Client: A histidine on a helix of my target, the quinol monooxygenase YgiN from Actinomycetes, is ringed by my nanobody's side chains.

Target: MTLCHPPLTGAEIAIIGQGVIDESRRADLMERLEVLRRIAADEPGTLAWQWYCDLKDPSVLCVYELYSDREALDLHREHVLHLLPGVGECFSTPIAPRRVRPMASRA

Starting nanobody: QVQLVESGGGVVQPGRSLRLSCAASGSISNLILMGWYRQAPGKQRELVASIVVDGSLTNYADSVKGRFTISRDNSKNTMYLQMNSLKPEDTAVYYCYALQRVRVGPDSRRIASYWGQGTQVTVSS

Modelled complex:
Amino acid sequence: MTLCHPPLTGAEIAIIGQGVIDESRRADLMERLEVLRRIAADEPGTLAWQWYCDLKDPSVLCVYELYSDREALDLHREHVLHLLPGVGECFSTPIAPRRVRPMASRA
Amino acid sequence: QVQLVESGGGVVQPGRSLRLSCAASGSISNLILMGWYRQAPGKQRELVASIVVDGSLTNYADSVKGRFTISRDNSKNTMYLQMNSLKPEDTAVYYCYALQRVRVGPDSRRIASYWGQGTQVTVSS
């Protein structure tokens, strides 16, 4: 089975990143992530919004987010920017997000 | 629709305190969060502090931690920002912000955001 994301419009933007949780703040982080999840669930241009634990190290949190276009990403950021400092305080190694787009299968 | 009205801005000397208020009115059910942003001339708008309506979670910009305190009075639908040990760098227009989950159809919801008109805070000798 090939797990390949098909070419889309080309306007999609994904966010990939990871950070290391400050374990003394894990409960606080989980509460904050639930607020973020509920916001993302009600944003029409947010196509995917998921956070994962690393299989080998449960203190490593990984993020995957997918937006239909730049406007959708910017709107999501506007909605959650006010929450990000509190989320950031819950990490001993901050998330270093990377913006990426689907790999084009042709030019 | 949610209306936000700020008050409490003014001119103060460095080291002094101010308390900003933001009253929310209108269709204010399902507010998720309220917060304060500020914008100095020629600079981008930046977060100052925020508070989650359904809990005690607060968020602060690094530049104001330990000096500013955000709080909310649920009975008055009013948010406050206590600003202590004010510095000239705190000079800006301060905007109230609110985030609301709104119903747009029988099984459809979305996020709406609202901004106040702003209140000037000036910290100078």

Consultant: That is His82, numbering sequentially along each chain. The binder's CDR2 meets target Glu31 and Arg32, while CDR3 covers Ile39, Asp42 and His79. Every structure and binding effect here comes from computation, not experiment.

Client: On the binder, take leucine 33 to tyrosine, serine 50 to arginine and leucine 57 to arginine. The first two touch target His82, the third Glu31 and Arg32. Would this bind less well?

Consultant: Yes, far less well in the prediction, with no reliable pose. Larger side chains may crowd the site.

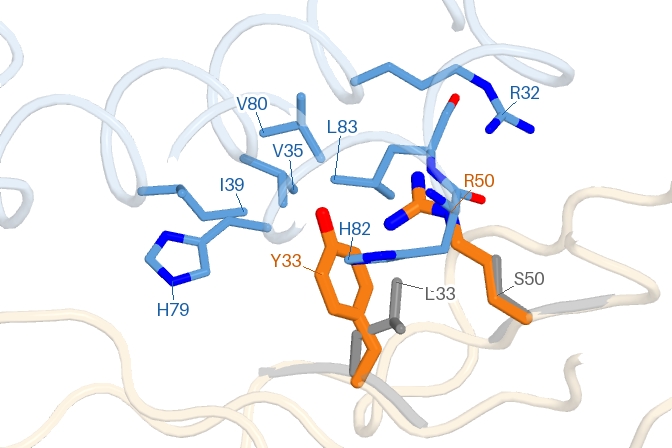
Leucine 33 to tyrosine and serine 50 to arginine, overlaid near target His82, with old side chains gray, new ones orange and target residues blue. Dashes in these pictures mark polar contacts in a single prediction; the text counts only contacts that most of the models share.

Client: In CDR3, Arg110 only grazes target Asp42. Does arginine 110 to leucine leave affinity intact?

Consultant: Predicted affinity actually increases. Leucine rests against target Pro44, probably a useful nonpolar contact, and binder Arg109 gains a salt bridge to Asp42. This becomes the parent, the design we build on.

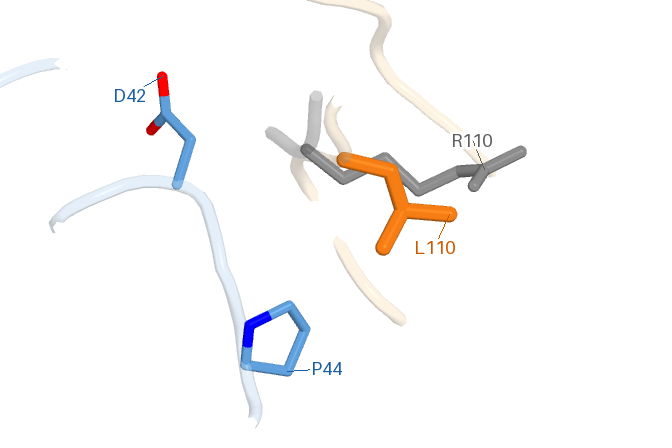
Arginine 110 to leucine, beside target Asp42 and Pro44.

Client: Next come leucine 57 to histidine, arginine 101 to tyrosine and leucine 110 to valine, at contacts with target Arg32, Asp42 and Pro44 respectively. Do they weaken binding?

Consultant: Yes, severely in the model, which finds no dependable pose. Removing Arg101's salt bridge to Asp42 may contribute.

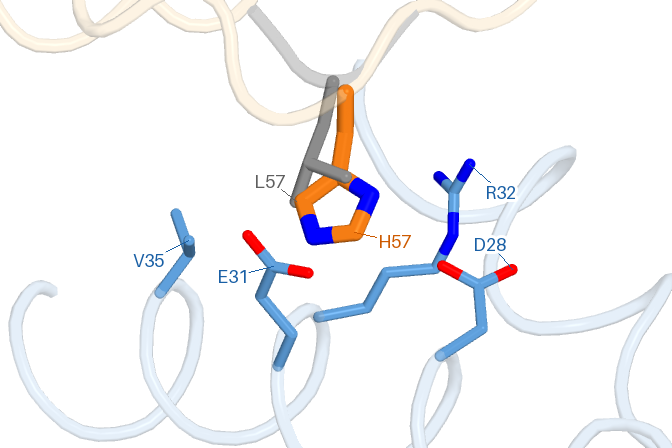
Leucine 57 to histidine, overlaid near target Glu31 and Arg32.

Client: CDR2's Asn59 hydrogen-bonds to target Arg32 and the Gly86 backbone. Up, down or flat after asparagine 59 to glutamine?

Consultant: Predicted binding is far down, and the pose uncertain. In this parent, the extra methylene may misplace the amide.

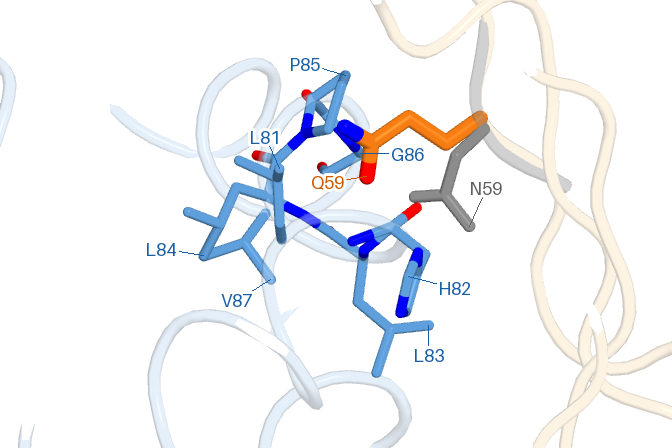
Asparagine 59 to glutamine, overlaid near target Leu83 and Gly86.

Client: Classify serine 50 to phenylalanine, tyrosine 97 to histidine and leucine 99 to aspartate. Ser50 and Tyr97 hydrogen-bond to target His82; Leu99 touches His79.

Consultant: Greatly decreased binding is predicted, without a settled pose. Crowding His82 or burying a charge could be responsible.

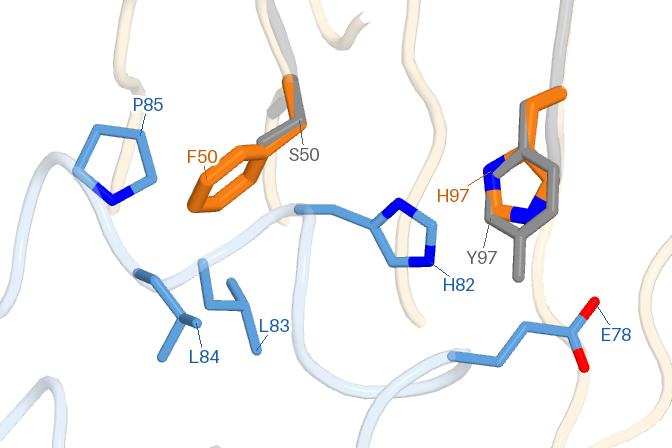
Serine 50 to phenylalanine and tyrosine 97 to histidine, overlaid near target His82.

Client: Can I order leucine 57 to tyrosine without risking binding? The leucine lies against target Glu31 and Arg32.

Consultant: No, expect a large drop. No convincing pose emerges; perhaps the ring cannot fit where leucine does.

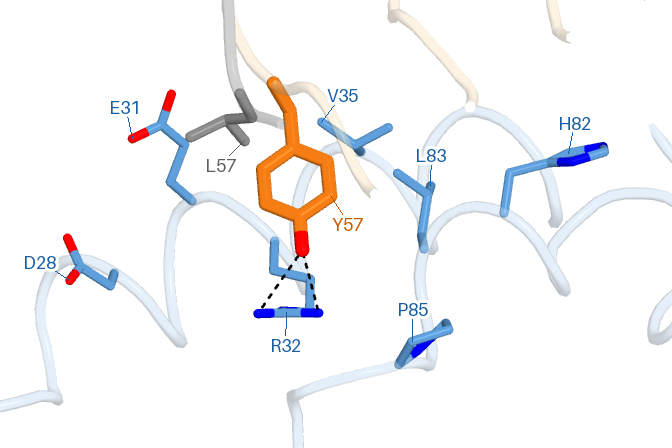
Leucine 57 to tyrosine, with target Glu31, Arg32 and Val35.

Client: CDR1's Leu33 touches target His82 and Leu83. Would leucine 33 to arginine bind less well than the parent?

Consultant: Yes, much less well by prediction, with no clear placement. A charge probably suits this nonpolar contact poorly.

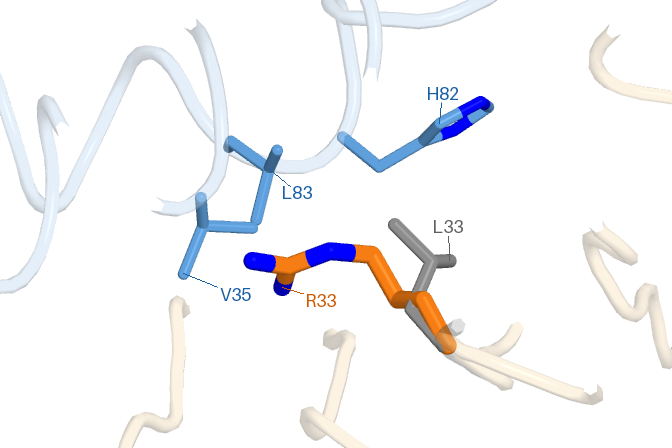
Leucine 33 to arginine, overlaid near target His82 and Leu83.

Client: This step combines glycine 55 to lysine, tyrosine 97 to lysine and isoleucine 111 to leucine. Gly55 has no stable partner, Tyr97 meets target His82, and Ile111 meets Asp42 and His79. Is affinity intact?

Consultant: No, predicted affinity drops. Lys55 reaches target Glu31 and Val35, and Leu111 adds Ile39 and Glu43. But Lys97 leaves His82 for the Glu78 backbone, which may outweigh those additions.

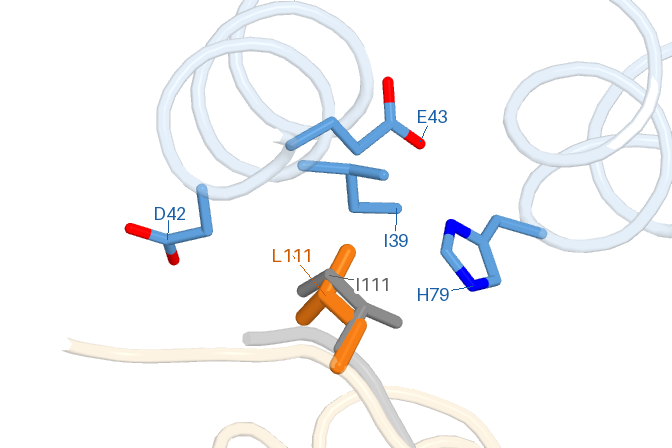
Isoleucine 111 to leucine, among target Ile39, Asp42, Glu43 and His79.

Client: Do isoleucine 32 to phenylalanine, leucine 110 to arginine and isoleucine 111 to leucine weaken binding? The old residues touch target Ile39, Pro44 and His79 respectively.

Consultant: Yes, modelled binding falls sharply. Phe32 adds target Val35 and Arg38, but the Pro44 contact and Tyr97's hydrogen bond disappear, and binder Asp62 nears the like-charged target Glu89. Undoing Leu110 plausibly explains part.

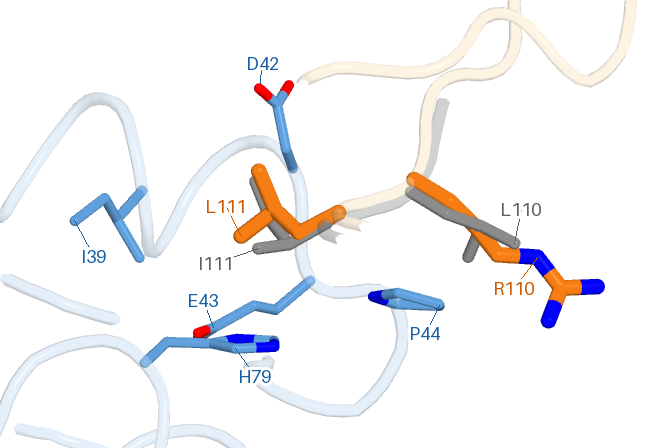
Isoleucine 111 to leucine and leucine 110 to arginine, near target Asp42 and Pro44.

Client: And isoleucine 32 to valine alone, against target Ile39: up, down or flat?

Consultant: Down, the model says. Valine still touches Ile39, but binder Tyr97 loses its hydrogen bond and Arg109 its salt bridge, suggesting the shorter side chain unsettles CDR3.

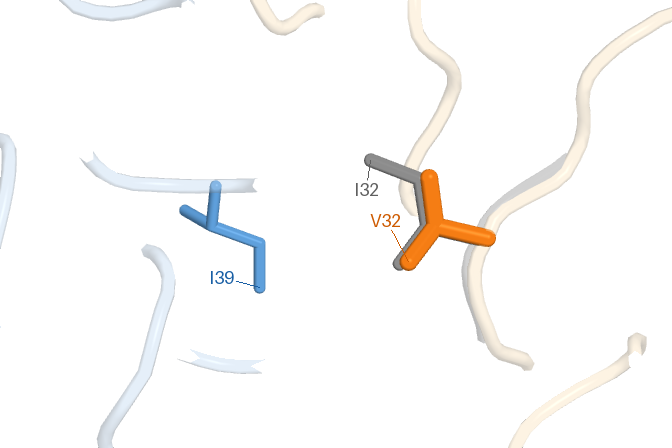
Isoleucine 32 to valine, beside target Ile39.

Client: Classify tyrosine 97 to phenylalanine. This CDR3 tyrosine both leans on target His82 and hydrogen-bonds to it.

Consultant: Predicted binding is increased, making this the parent. The ring stays against His82 without the hydrogen bond, so the hydroxyl perhaps never repays the cost of shedding water.

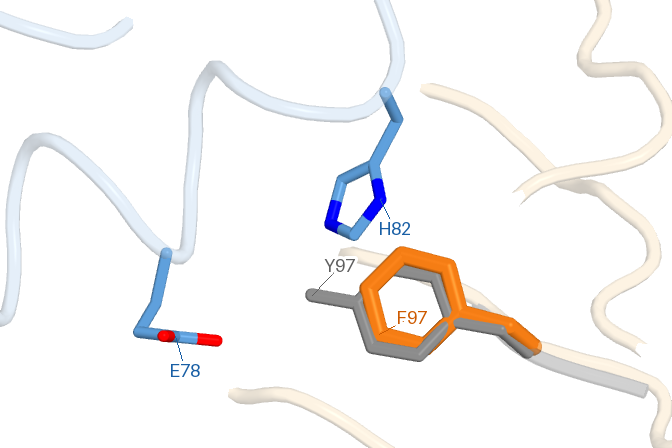
Tyrosine 97 to phenylalanine, beside target Glu78 and His82.

Client: Binder Thr58 hydrogen-bonds through its backbone to target Arg32. Can I safely order threonine 58 to tyrosine?

Consultant: No, expect much weaker binding. Tyrosine merely brushes Arg32 and the bond is gone. Threonine's branched side chain may help position that backbone.

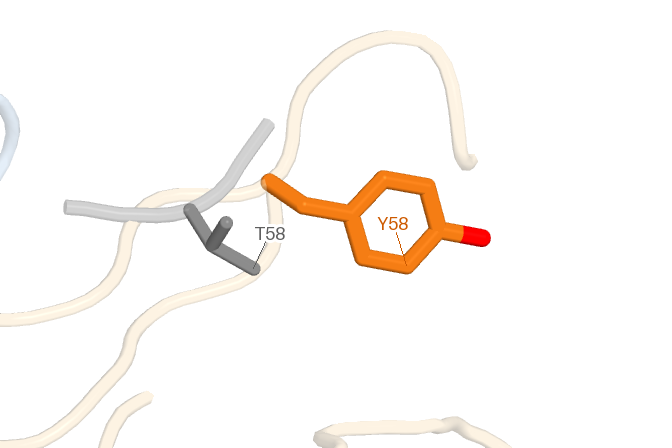
Threonine 58 to tyrosine, with no target residue close enough to draw.

Client: Would asparagine 59 to leucine, phenylalanine 97 to valine and leucine 110 to isoleucine bind less well? They alter contacts with target Arg32, His82 and Pro44 respectively.

Consultant: Yes, the predicted loss is large and the pose unresolved. Leucine cannot make the amide's hydrogen bonds, and valine may fall short of His82.

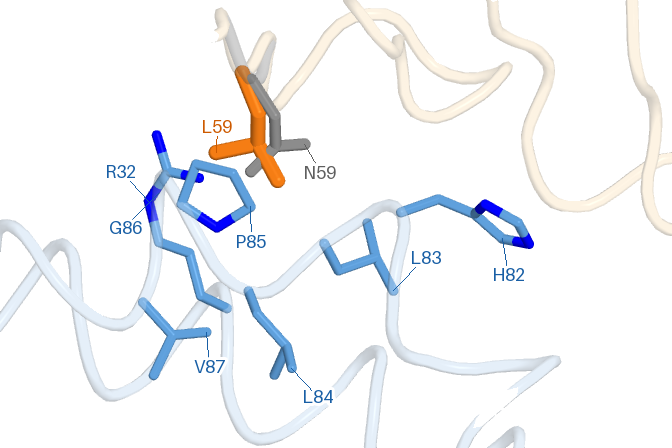
Asparagine 59 to leucine, overlaid near target Arg32 and Gly86.

Client: Now glycine 55 to serine, asparagine 59 to glutamine and phenylalanine 97 to methionine. Gly55 lacks a partner, Asn59 links target Arg32 and Gly86, and Phe97 touches His82. Does affinity survive?

Consultant: Computed affinity actually increases, giving a new parent. Gln59 keeps target Arg32 and Leu83 while trading Gly86 for Pro85, Met97 lies against His82, and Ser55 skims Glu31. Since glutamine alone fares badly in an earlier parent, its surroundings seem to matter, but no single replacement can take the credit.

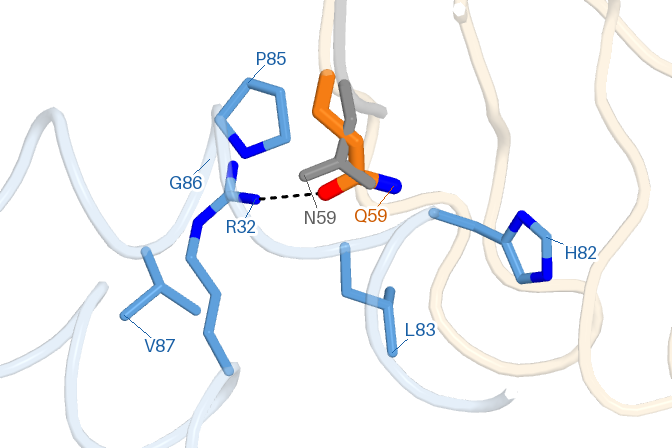
Asparagine 59 to glutamine, among target Arg32, Leu83 and Pro85.

Client: In this parent, does leucine 57 to tyrosine weaken binding? Leucine still meets target Glu31 and Arg32.

Consultant: Yes, again heavily in the prediction, with no trustworthy pose. That repetition suggests a poor local fit.

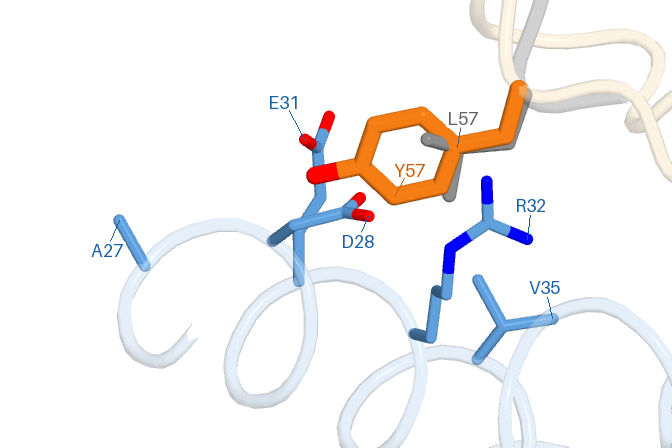
Leucine 57 to tyrosine, overlaid near target Glu31 and Arg32.

Client: Binder Ile111 nestles among target Ile39, Asp42 and His79. Up, down or flat after isoleucine 111 to alanine?

Consultant: Far down in the model, which cannot place the binder reliably. Alanine probably leaves a cavity.

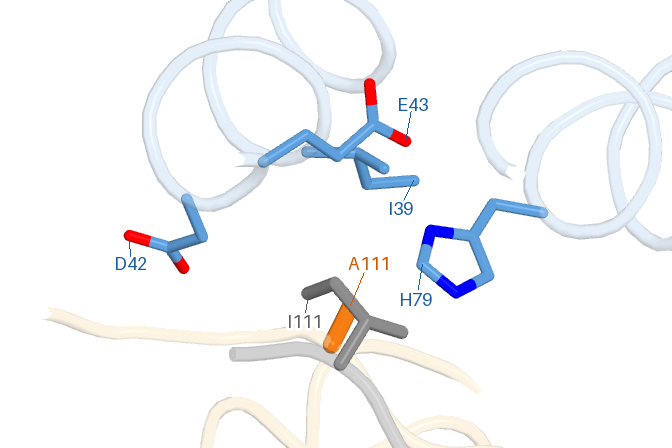
Isoleucine 111 to alanine, near target Ile39, Asp42 and His79.

Client: Classify arginine 101 to leucine. The arginine pairs with target Asp42 but sits near the target's positive Arg38.

Consultant: Strongly decreased, by prediction. Leucine hardly reaches Asp42, and binder Leu99 and Ile111 lose contact with target His79 and Asp42 respectively. The salt bridge apparently outweighs any repulsion.

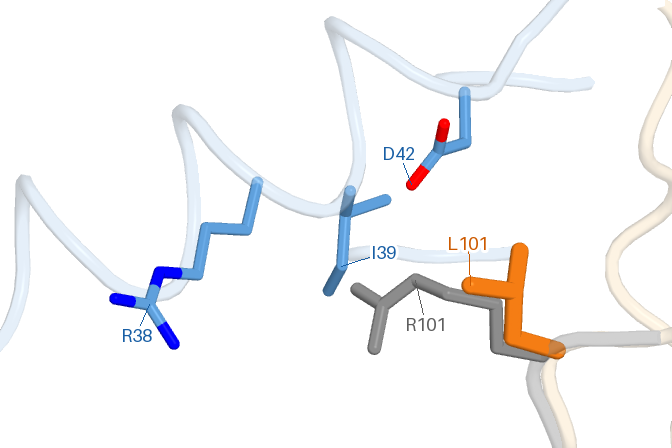
Arginine 101 to leucine, beside target Arg38 and Asp42.

Client: Can I order valine 52 to tryptophan, leucine 57 to asparagine and arginine 101 to tyrosine without worry? The originals touch target Val35, Arg32 and Asp42 respectively.

Consultant: No, binding is expected to plunge, and no credible pose appears. Added bulk, lost packing and the missing salt bridge are all possible causes.

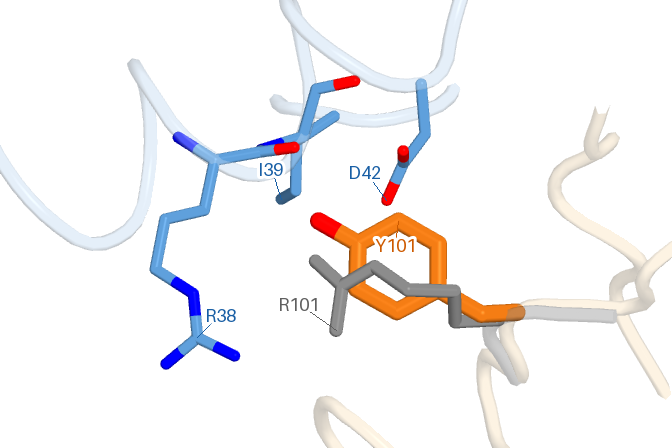
Arginine 101 to tyrosine, overlaid near target Arg38 and Asp42.

Client: Would serine 50 to tyrosine, threonine 58 to glutamine and arginine 101 to asparagine bind less well? The originals bond to target His82, Arg32 and Asp42 respectively.

Consultant: Yes, far less well as modelled, and the pose shifts. Tyr50 meets target Val35 and Leu84, Gln58 and Asn101 make only glancing contact, and binder Leu33 leaves His82 and Leu83. Tyrosine's bulk may displace the binder.

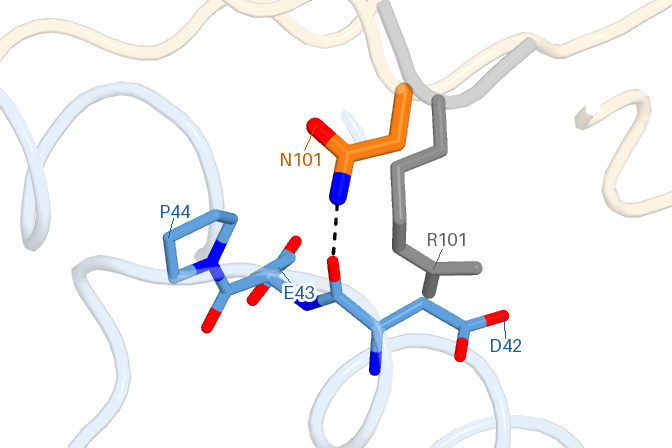
Arginine 101 to asparagine near target Asp42, Glu43 and Pro44, with the old binder overlaid on the new pose.

Client: Which design comes out best?

Consultant: The one carrying glycine 55 to serine, asparagine 59 to glutamine, tyrosine 97 to methionine and arginine 110 to leucine. It has a confident modelled interface and is predicted to bind far better than the start.

Final nanobody: QVQLVESGGGVVQPGRSLRLSCAASGSISNLILMGWYRQAPGKQRELVASIVVDSSLTQYADSVKGRFTISRDNSKNTMYLQMNSLKPEDTAVYYCMALQRVRVGPDSRLIASYWGQGTQVTVSS

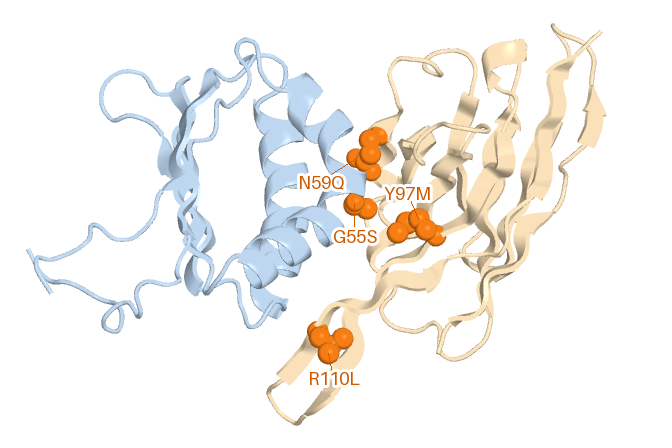
The final complex, with the target pale blue, the binder pale orange and side chains that differ from the start as orange spheres.

Client: What does this target want from a binder?

Consultant: The predictions favor enclosing target His82 with binder Leu33, Tyr37, Leu47, Leu99 and a nonpolar phenylalanine or methionine at 97, while small Ser50 bonds to the histidine's backbone.

At target Arg32, they favor binder Leu57, Thr58 and an amide at 59, with glutamine succeeding only alongside Ser55 and Met97. Around target Ile39 and Asp42, they favor full-sized Ile32 and Ile111 and the positive Arg101. Leucine is preferred to arginine at 110, although its Pro44 contact is not evident in the final complex. There, binder Asp54 and Lys65 also form salt bridges with target Arg38 and Glu89.

They argue against arginine at 33, tyrosine at 57 or 58, shrinking 32 or 111, and removing the charge at 101. Bulk at 50 also looks unfavorable, though it appears only in combination with other replacements.